# Designing a nanobody against a bacterial GIY-YIG domain-containing protein

How can a binder cover a surface where charged and oily groups sit side by side? This site on a bacterial GIY-YIG domain-containing protein mixes arginines with aromatic and aliphatic side chains across helices, strands and loops, and any polar group buried there gives up its contact with water.

Target sequence: MHKQPAVYILASKRNGTLYVGVTSDLPKRVWEHKNNLVEGFTKRYRIHILVWYELHNNMESAILREKRIKGWKRSWKLRLIESINRDWQDLYHSIVWLDSGFRPLASA

Starting nanobody: QVQLVESGGGMVQPGGSLRLSCAASGFTFSNYSMSWVRRAPGKGPEWVSDIYPIDGATYYADSVKGRFTISRDNAKNTLYLQMNSLKPEDTALYYCVKKNQVRIREPDSWGQGTQVTVSS

Predicted structure:
Amino acid sequence: MHKQPAVYILASKRNGTLYVGVTSDLPKRVWEHKNNLVEGFTKRYRIHILVWYELHNNMESAILREKRIKGWKRSWKLRLIESINRDWQDLYHSIVWLDSGFRPLASA
Amino acid sequence: QVQLVESGGGMVQPGGSLRLSCAASGFTFSNYSMSWVRRAPGKGPEWVSDIYPIDGATYYADSVKGRFTISRDNAKNTLYLQMNSLKPEDTALYYCVKKNQVRIREPDSWGQGTQVTVSS
């Protein structure tokens, strides 16, 4: 089955606490974060807003990219987010309705 | 309106070099990941290379590593592919691709392609 490697950034709010992650199934992974099904930092600090993501051709490149972004200073992460999402909108709804890049969620 | 116009293709003998260019317009070029994808005669698309925004990280298919170099010039809104040590199996239509960074309902955008033919 097709998997879609992606790097993503969650935020607690506009200019809030950030979390950088990587997944092969972005709609499912973000849904899990939003429903507190992922133990750790994002559950503890309620970091549930999808503010940025980037699609990759394979998991190797996604993982390397995620490691690089995690090491960036905060100002670079903020510039990255605002380059495509100036208003810090939650992009979750846009990814669950896309046919070409992601599978629709059946019951999320 | 996104426009991607490839150029620089042509005929070259094995071992030769070509440099492809892709002029981009209609979007903020420096914000987006860009790719080269190729389609050989009678075959499906094959990913060649990616370049990413901010830190400029690059990635290559194994078939082209060490021979091809992707680069970008954000001031000129231009993507490049330097192709060295060309082989007959590199013969293909080469496409410039703006990757889908979903700011809602933005599919990948493709140019019309530039032909590269490697033959003796």
């Amino acid at each position: 089955m097709h998997k879609q490697p992606a790097v993503y950034i969650l935020a607690s709010k506009r200019n809030g606490t950030l979390y950088v992650g990587v997944t092969s199934d972005l709609p499912k992974r973000v849904w899990e974060h939003k429903n507190n099904l992922v133990e750790g930092f994002t559950k503890r600090y309620r970091i549930h807003i999808l503010v940025w993501y980037e699609l990759h051709n394979n998991m190797e490149s996604a993982i390397l990219r995620e490691k690089r972004i995690k090491g960036w200073k905060r100002s670079w992460k903020l510039r990255l987010i605002e380059s495509i999402n100036r208003d810090w909108q939650d992009l979750y709804h846009s990814i669950v309705w896309l046919d070409s890049g992601f599978r629709p969620l059946a019951s999320a | 309106q996104v426009q991607l116009v490839e150029s620089g293709g042509g005929m070259v003998q094995p071992g030769g070099s070509l440099r492809l260019s892709c002029a981009a317009s209609g979007f903020t070029f420096s914000n987006y990941s860009m790719s080269w994808v190729r389609r050989a005669p009678g075959k499906g698309p094959e990913w060649v290379s990616d370049i990413y925004p901010i830190d400029g990280a690059t990635y290559y298919a194994d078939s082209v590593k060490g021979r091809f170099t992707i680069s970008r010039d954000n001031a000129k809104n231009t993507l490049y592919l330097q192709m060295n040590s060309l082989k007959p199996e590199d013969t293909a239509l080469y496409y410039c691709v703006k990757k889908n960074q979903v700011r809602i309902r933005e599919p990948d955008s493709w140019g019309q392609g530039t032909q590269v033919t490697v033959s003796s």

Numbering runs sequentially along each chain, without an antibody scheme. Every structure and effect on binding here comes from computation rather than experiment. Each round alters the working design, the best so far, beginning with a nanobody that has no reliable placement on the target.

## Round 1: S33H, D55W, V102Y

These positions lie in the binding loops CDR1, CDR2 and CDR3, respectively, and have no assignable contacts. Are the changes predicted to be deleterious to binding?

Prediction: Yes, deleterious. The variant cannot be placed reliably either, so contacts offer no explanation. The starting design stays.

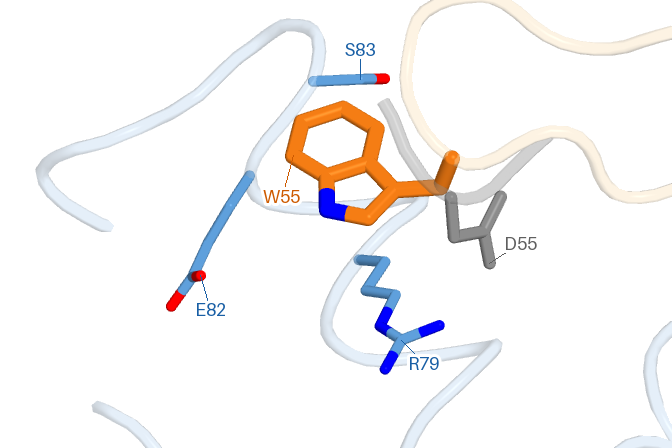
D55W with target R79, E82 and S83; close-ups show the old side chain gray, the new one orange and target residues blue. Dashes in these pictures mark polar contacts in a single prediction; only those that persist from model to model count as bonds in the text.

## Round 2: N31D, A57F

Neither N31 in CDR1 nor A57 in CDR2 has a defined partner. Suppose both changes were present. Would the modelled nanobody become a poorer binder?

Prediction: No, a better one, and it becomes the working design. A credible pose emerges, with D31 against target S83 and F57 against target R68. An aromatic ring can lie favorably along arginine, which may help, but neither change is tested alone.

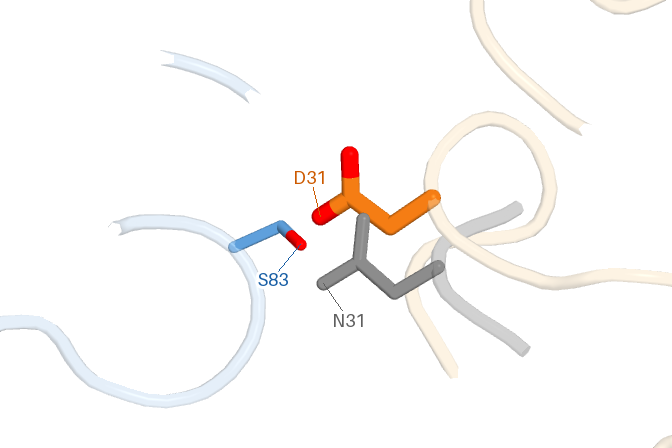
N31D with target S83.

## Round 3: D31N, F57A, E106I

D31 touches target S83 and F57 touches target R68, while E106 in CDR3 has no consistent partner. Does this variant retain less predicted affinity than the working design?

Prediction: Yes, it retains less, and is dropped. The pose becomes uncertain, probably because both round 2 changes are undone, although E106I may contribute.

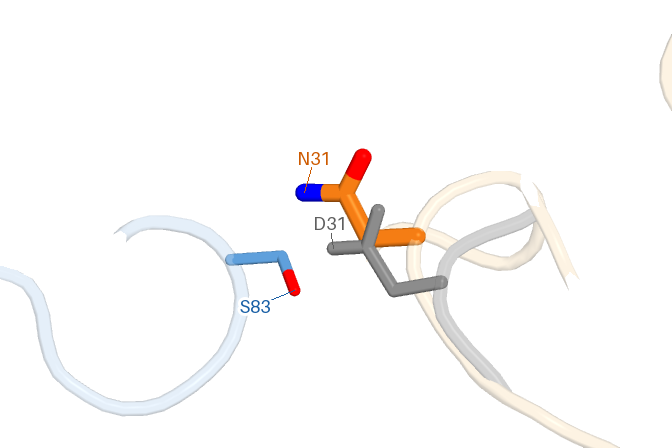
D31N with target S83.

## Round 4: D31N, F57S, V102I

D31 and F57 meet target S83 and R68, and V102 rests against target Y53 and I84. Is this combination expected to harm binding?

Prediction: Yes, it is harmful and is set aside. No dependable pose remains. As in round 3, losing D31 and F57 is a plausible cause.

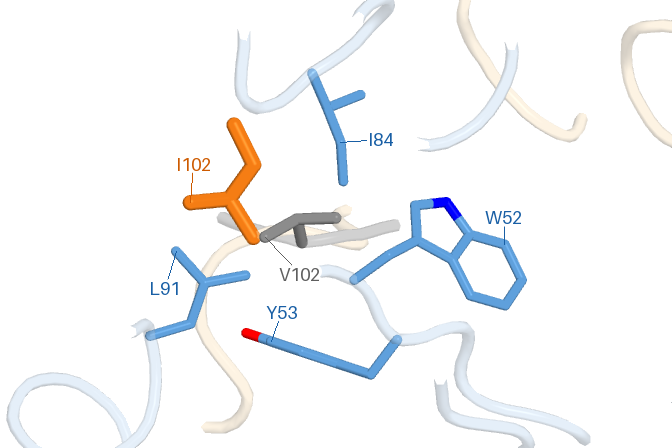
V102I with target W52, Y53, I84 and L91.

## Round 5: Q101N, V102I, I104L

In CDR3, Q101 contacts target E54, V102 contacts target Y53 and I84, and I104 contacts target Y53 and I95. With these changes, would predicted binding be poorer?

Prediction: No, about as good as before, so the working design stays. N101 grazes target Y53, E54 and L55, and L104 meets target L98. I102 keeps valine's partners and adds a backbone hydrogen bond to target Y53. Each swap preserves chemical character, perhaps explaining the tolerance.

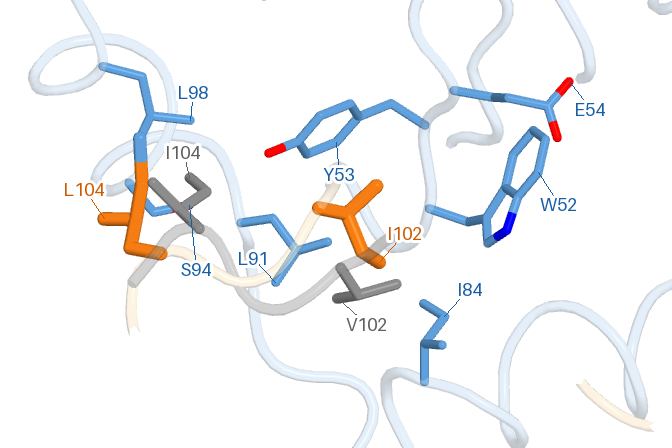
I104L and V102I with target Y53, E54, I84 and L98.

## Round 6: D55E, I104L, R105V

D55 forms salt bridges with target R65 and R68 and hydrogen-bonds to target W72. In CDR3, I104 touches target Y53 and I95, and R105 touches target W97. Does the variant retain less computed affinity?

Prediction: Yes, far less, and it is discarded. Its placement is unresolved. Glutamate keeps the charge, but its extra length may misalign the polar network; R105V could also matter.

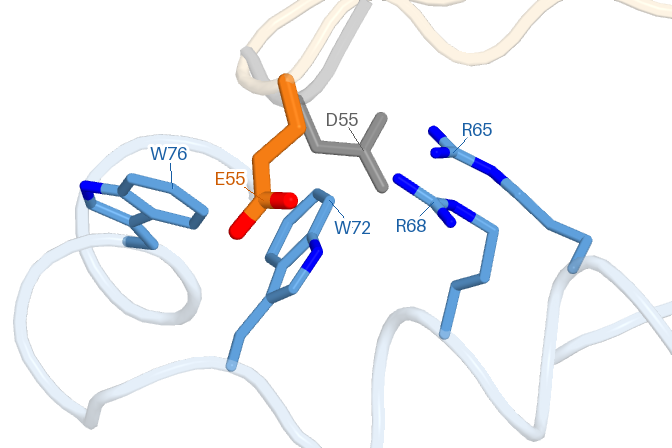
D55E with target R65, R68, W72 and W76.

## Round 7: Y52L, E106R

Y52 in CDR2 lies against target E54, H56 and R65; E106 makes no lasting contact. Are these changes deleterious to modelled binding?

Prediction: Yes, deleterious, and neither is kept. The nanobody has no clear pose. Leucine may poorly replace a flat, hydroxyl-bearing ring among polar neighbors, though the charge reversal is another candidate.

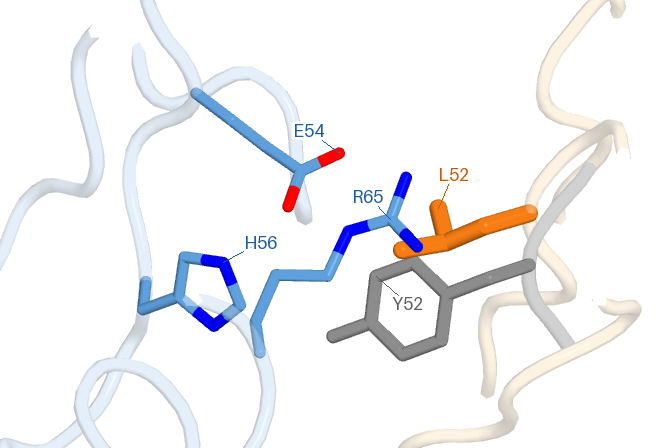
Y52L with target E54, H56 and R65.

## Round 8: S30R, Y52T

S30 in CDR1 brushes target R79, and Y52 covers target E54, H56 and R65. Suppose both were replaced. Would a poorer binder be expected?

Prediction: Yes, a much poorer one, which is dropped. No trustworthy pose is found. Threonine may be too short to stand in for tyrosine, and target R79 might repel R30.

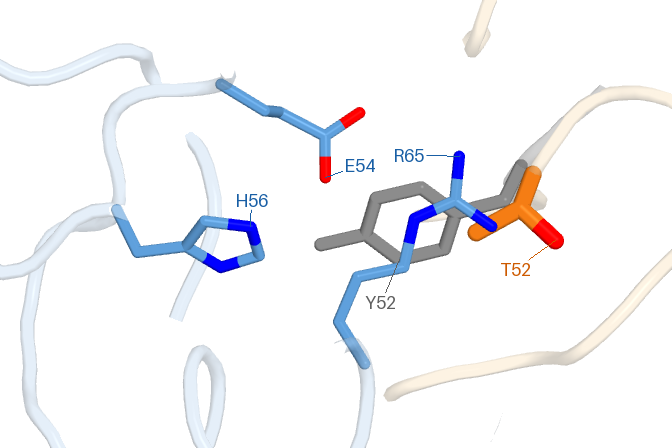
Y52T with target E54, H56 and R65.

## Round 9: Y52Q, P53I, I104W

Y52 meets target E54, H56 and R65, neighboring P53 skims target R65 and W72, and I104 touches target Y53 and I95. Does this variant hold less predicted affinity?

Prediction: Yes, much less, so the working design stands. The pose is undefined. Losing the tyrosine ring, loosening the loop by removing proline, or adding tryptophan's bulk could each be responsible.

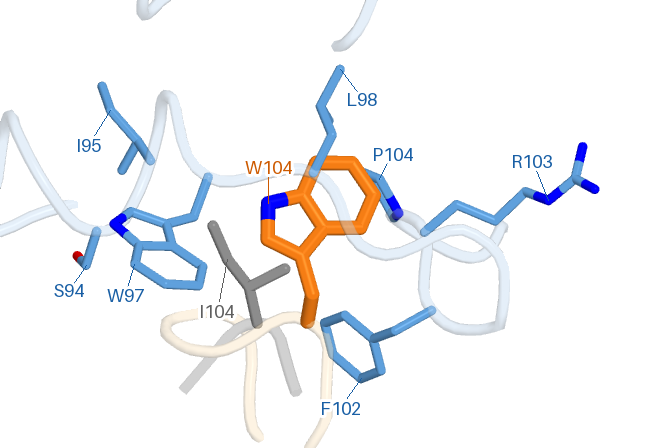
I104W with target S94, I95, W97 and L98.

## Round 10: Q101V, V102I, R103L

Along CDR3, Q101 touches target E54, V102 touches target Y53 and I84, and R103 grazes target Y53. Are these changes predicted to be deleterious?

Prediction: No, they are highly advantageous, and all enter the working design. The pose shifts: V101 and I102 both contact target I84, I102 also lies against target Y53 with a backbone hydrogen bond, and L103 skims target Y53 and S94. Binder D50, Y52 and the P53 backbone gain hydrogen bonds to target N57, H56 and R65, respectively. Nonpolar contact around target I84 may seat the whole nanobody better, but no single change can be credited.

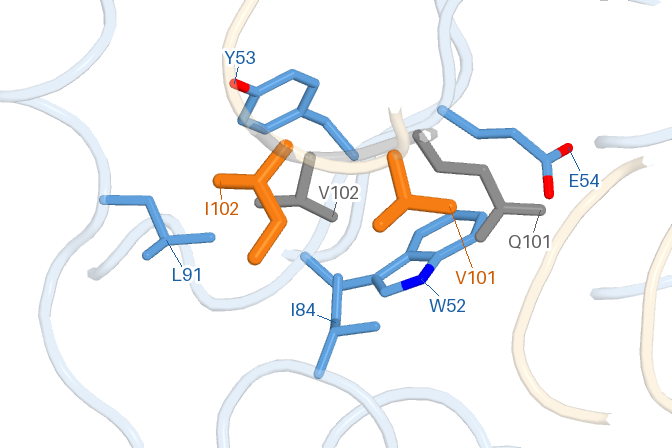
V102I and Q101V with target Y53, E54 and I84.

## Round 11: S33M, D55Y, R105E

S33 lightly touches target E54, D55 bonds with target R65, R68 and W72, and R105 rests on target W97. With these changes, would the modelled binder be poorer?

Prediction: Yes, far poorer, and it is set aside. It cannot be placed with confidence. Tyrosine cannot make aspartate's salt bridges, a likely cost, though the other changes may add to it.

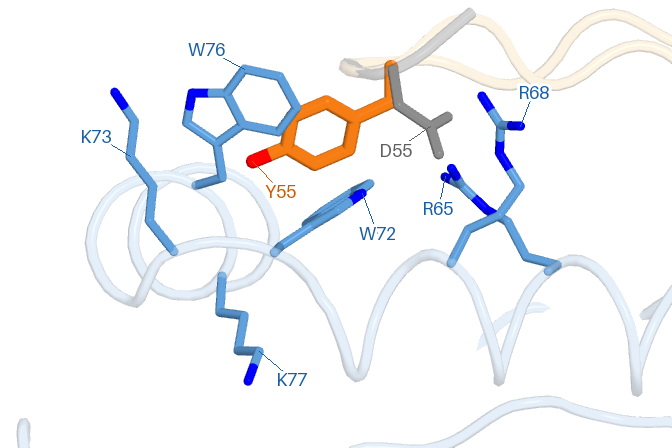
D55Y with target R65, R68, W72 and W76.

## Round 12: F57V, L103R, R105N

F57 lies against target L64, R65 and R68, L103 skims target Y53 and S94, and R105 contacts target W97. Does the variant retain less computed affinity?

Prediction: No, it holds more and becomes the working design. In a shifted pose, V57 touches target R68, R103 touches target L55, and N105 hydrogen-bonds to the backbone of target N57. Binder I102 pairs backbones with target L55, and binder Y59 hydrogen-bonds to target R68. These gains apparently outweigh losing the D50 and Y52 hydrogen bonds and Y52's contact with target E54.

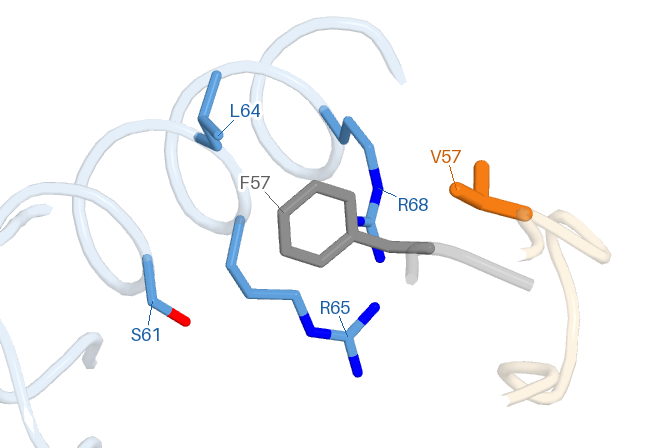
F57V with target S61, L64, R65 and R68.

## Round 13: Y52W, V57D, R103Q

Binder Y52, V57 and R103 now contact target R65, R68 and L55, respectively. Are these changes expected to damage binding?

Prediction: Yes, severely, and none is kept. Without a reliable pose the cause is unclear, but adding an acid near target R68 evidently guarantees no benefit.

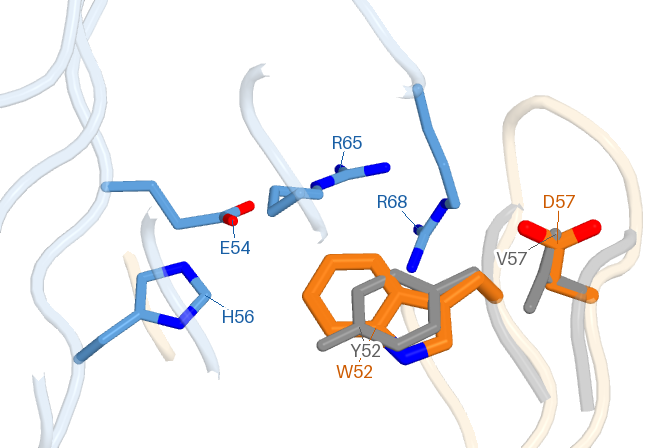
Y52W and V57D with target E54, H56, R65 and R68.

## Round 14: I54E, N100Y, I104A

I54 in CDR2 nestles among target W72, W76, R79 and L80. In CDR3, N100 has no regular partner, while I104 touches target E54 and H56 and pairs backbones with target L55. Given these changes, would predicted binding be poorer?

Prediction: Yes, far poorer, so the working design stays. The pose becomes uncertain. Burying glutamate in a largely oily pocket is probably costly, and alanine may leave a gap.

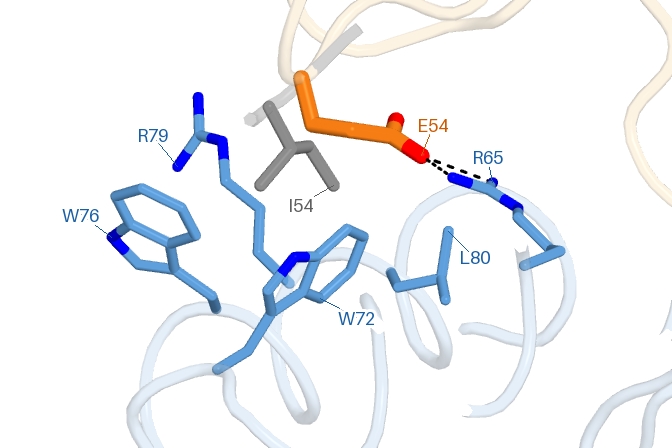
I54E with target W72, W76, R79 and L80.

## Round 15: V57F, I102F, R103N

V57 meets target R68, I102 meets target Y53 and L55, and R103 meets target L55. Does this variant retain less predicted affinity?

Prediction: Yes, it retains less and is dropped. F57 and N103 keep the same partners, while F102 touches target Y53 and I84 and preserves the backbone bond to target L55. Binder N105 loses its hydrogen bond to target N57, perhaps because added bulk nudges CDR3.

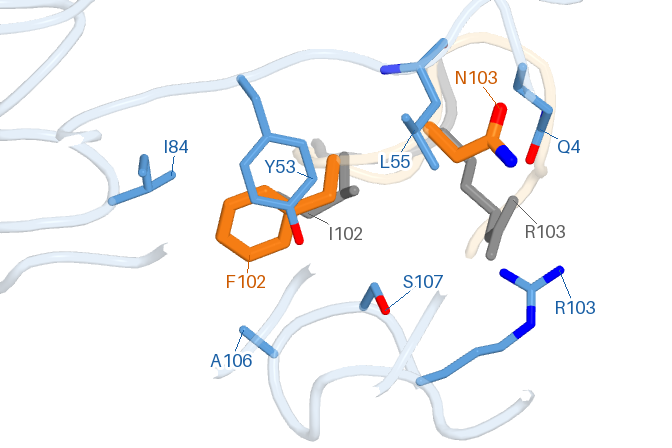
I102F and R103N with target Q4, Y53, L55 and I84.

## Round 16: Y59L, I104V, D108E

Y59 in CDR2 hydrogen-bonds to target R68, I104 lies along target E54, L55 and H56, and D108 in CDR3 has no steady partner. Are these changes deleterious to computed binding?

Prediction: No, they are roughly neutral and are not adopted. L59 loses steady contact, V104 preserves isoleucine's interactions, and E108 grazes target A108. The Y59 hydrogen bond seems dispensable in this combination.

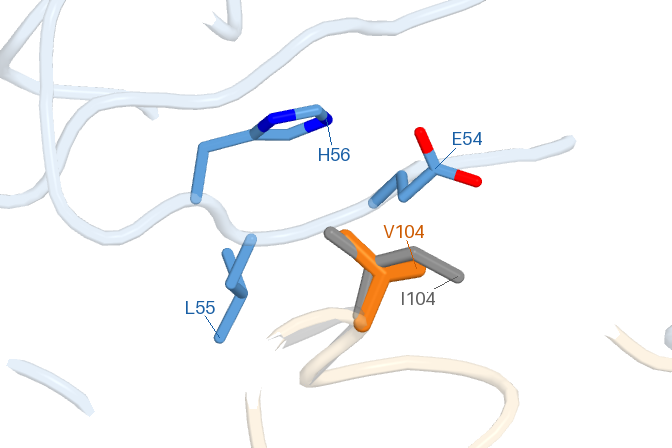
I104V with target E54, L55 and H56.

## What this target wants from a binder

The best design comes from round 12 and carries N31D, A57V, Q101V, V102I and R105N. It is predicted to bind far better than the start, with moderate confidence in its modelled interface.

Final sequence: QVQLVESGGGMVQPGGSLRLSCAASGFTFSDYSMSWVRRAPGKGPEWVSDIYPIDGVTYYADSVKGRFTISRDNAKNTLYLQMNSLKPEDTALYYCVKKNVIRINEPDSWGQGTQVTVSS

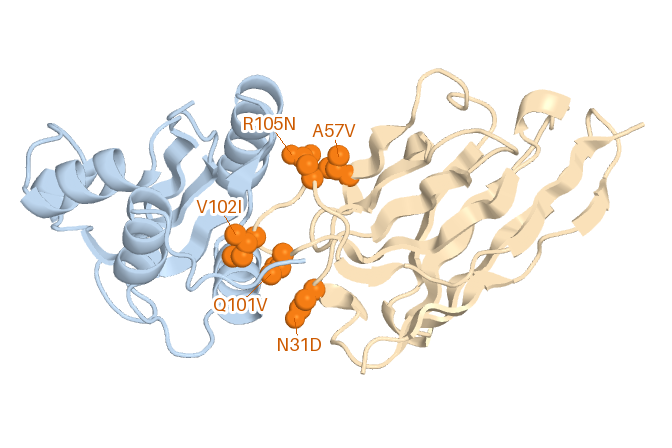
The final complex, with the target pale blue, the binder pale orange and side chains that differ from the start as orange spheres.

In CDR2, the predictions favor tyrosine at 52 against target R65, nonpolar isoleucine at 54 among target W72, W76 and L80, and a short acid at 55 for target R68 and W72. Valine or phenylalanine at 57 can contact target R68, with valine in the best design. In CDR1, D31 meets target S83, and the S30 backbone bonds to target R79.

In CDR3, they favor branched aliphatic residues at 101, 102 and 104, covering target I84 and the strand from Y53 to H56, with backbone pairing to target L55. Asparagine at 105 adds a hydrogen bond to target N57.

The predictions argue against replacing binder Y52, I54 or D55, losing D31 while shrinking position 57 to alanine or serine, or putting large aromatics at 102 or 104. Because every round combines changes, these preferences remain inferences.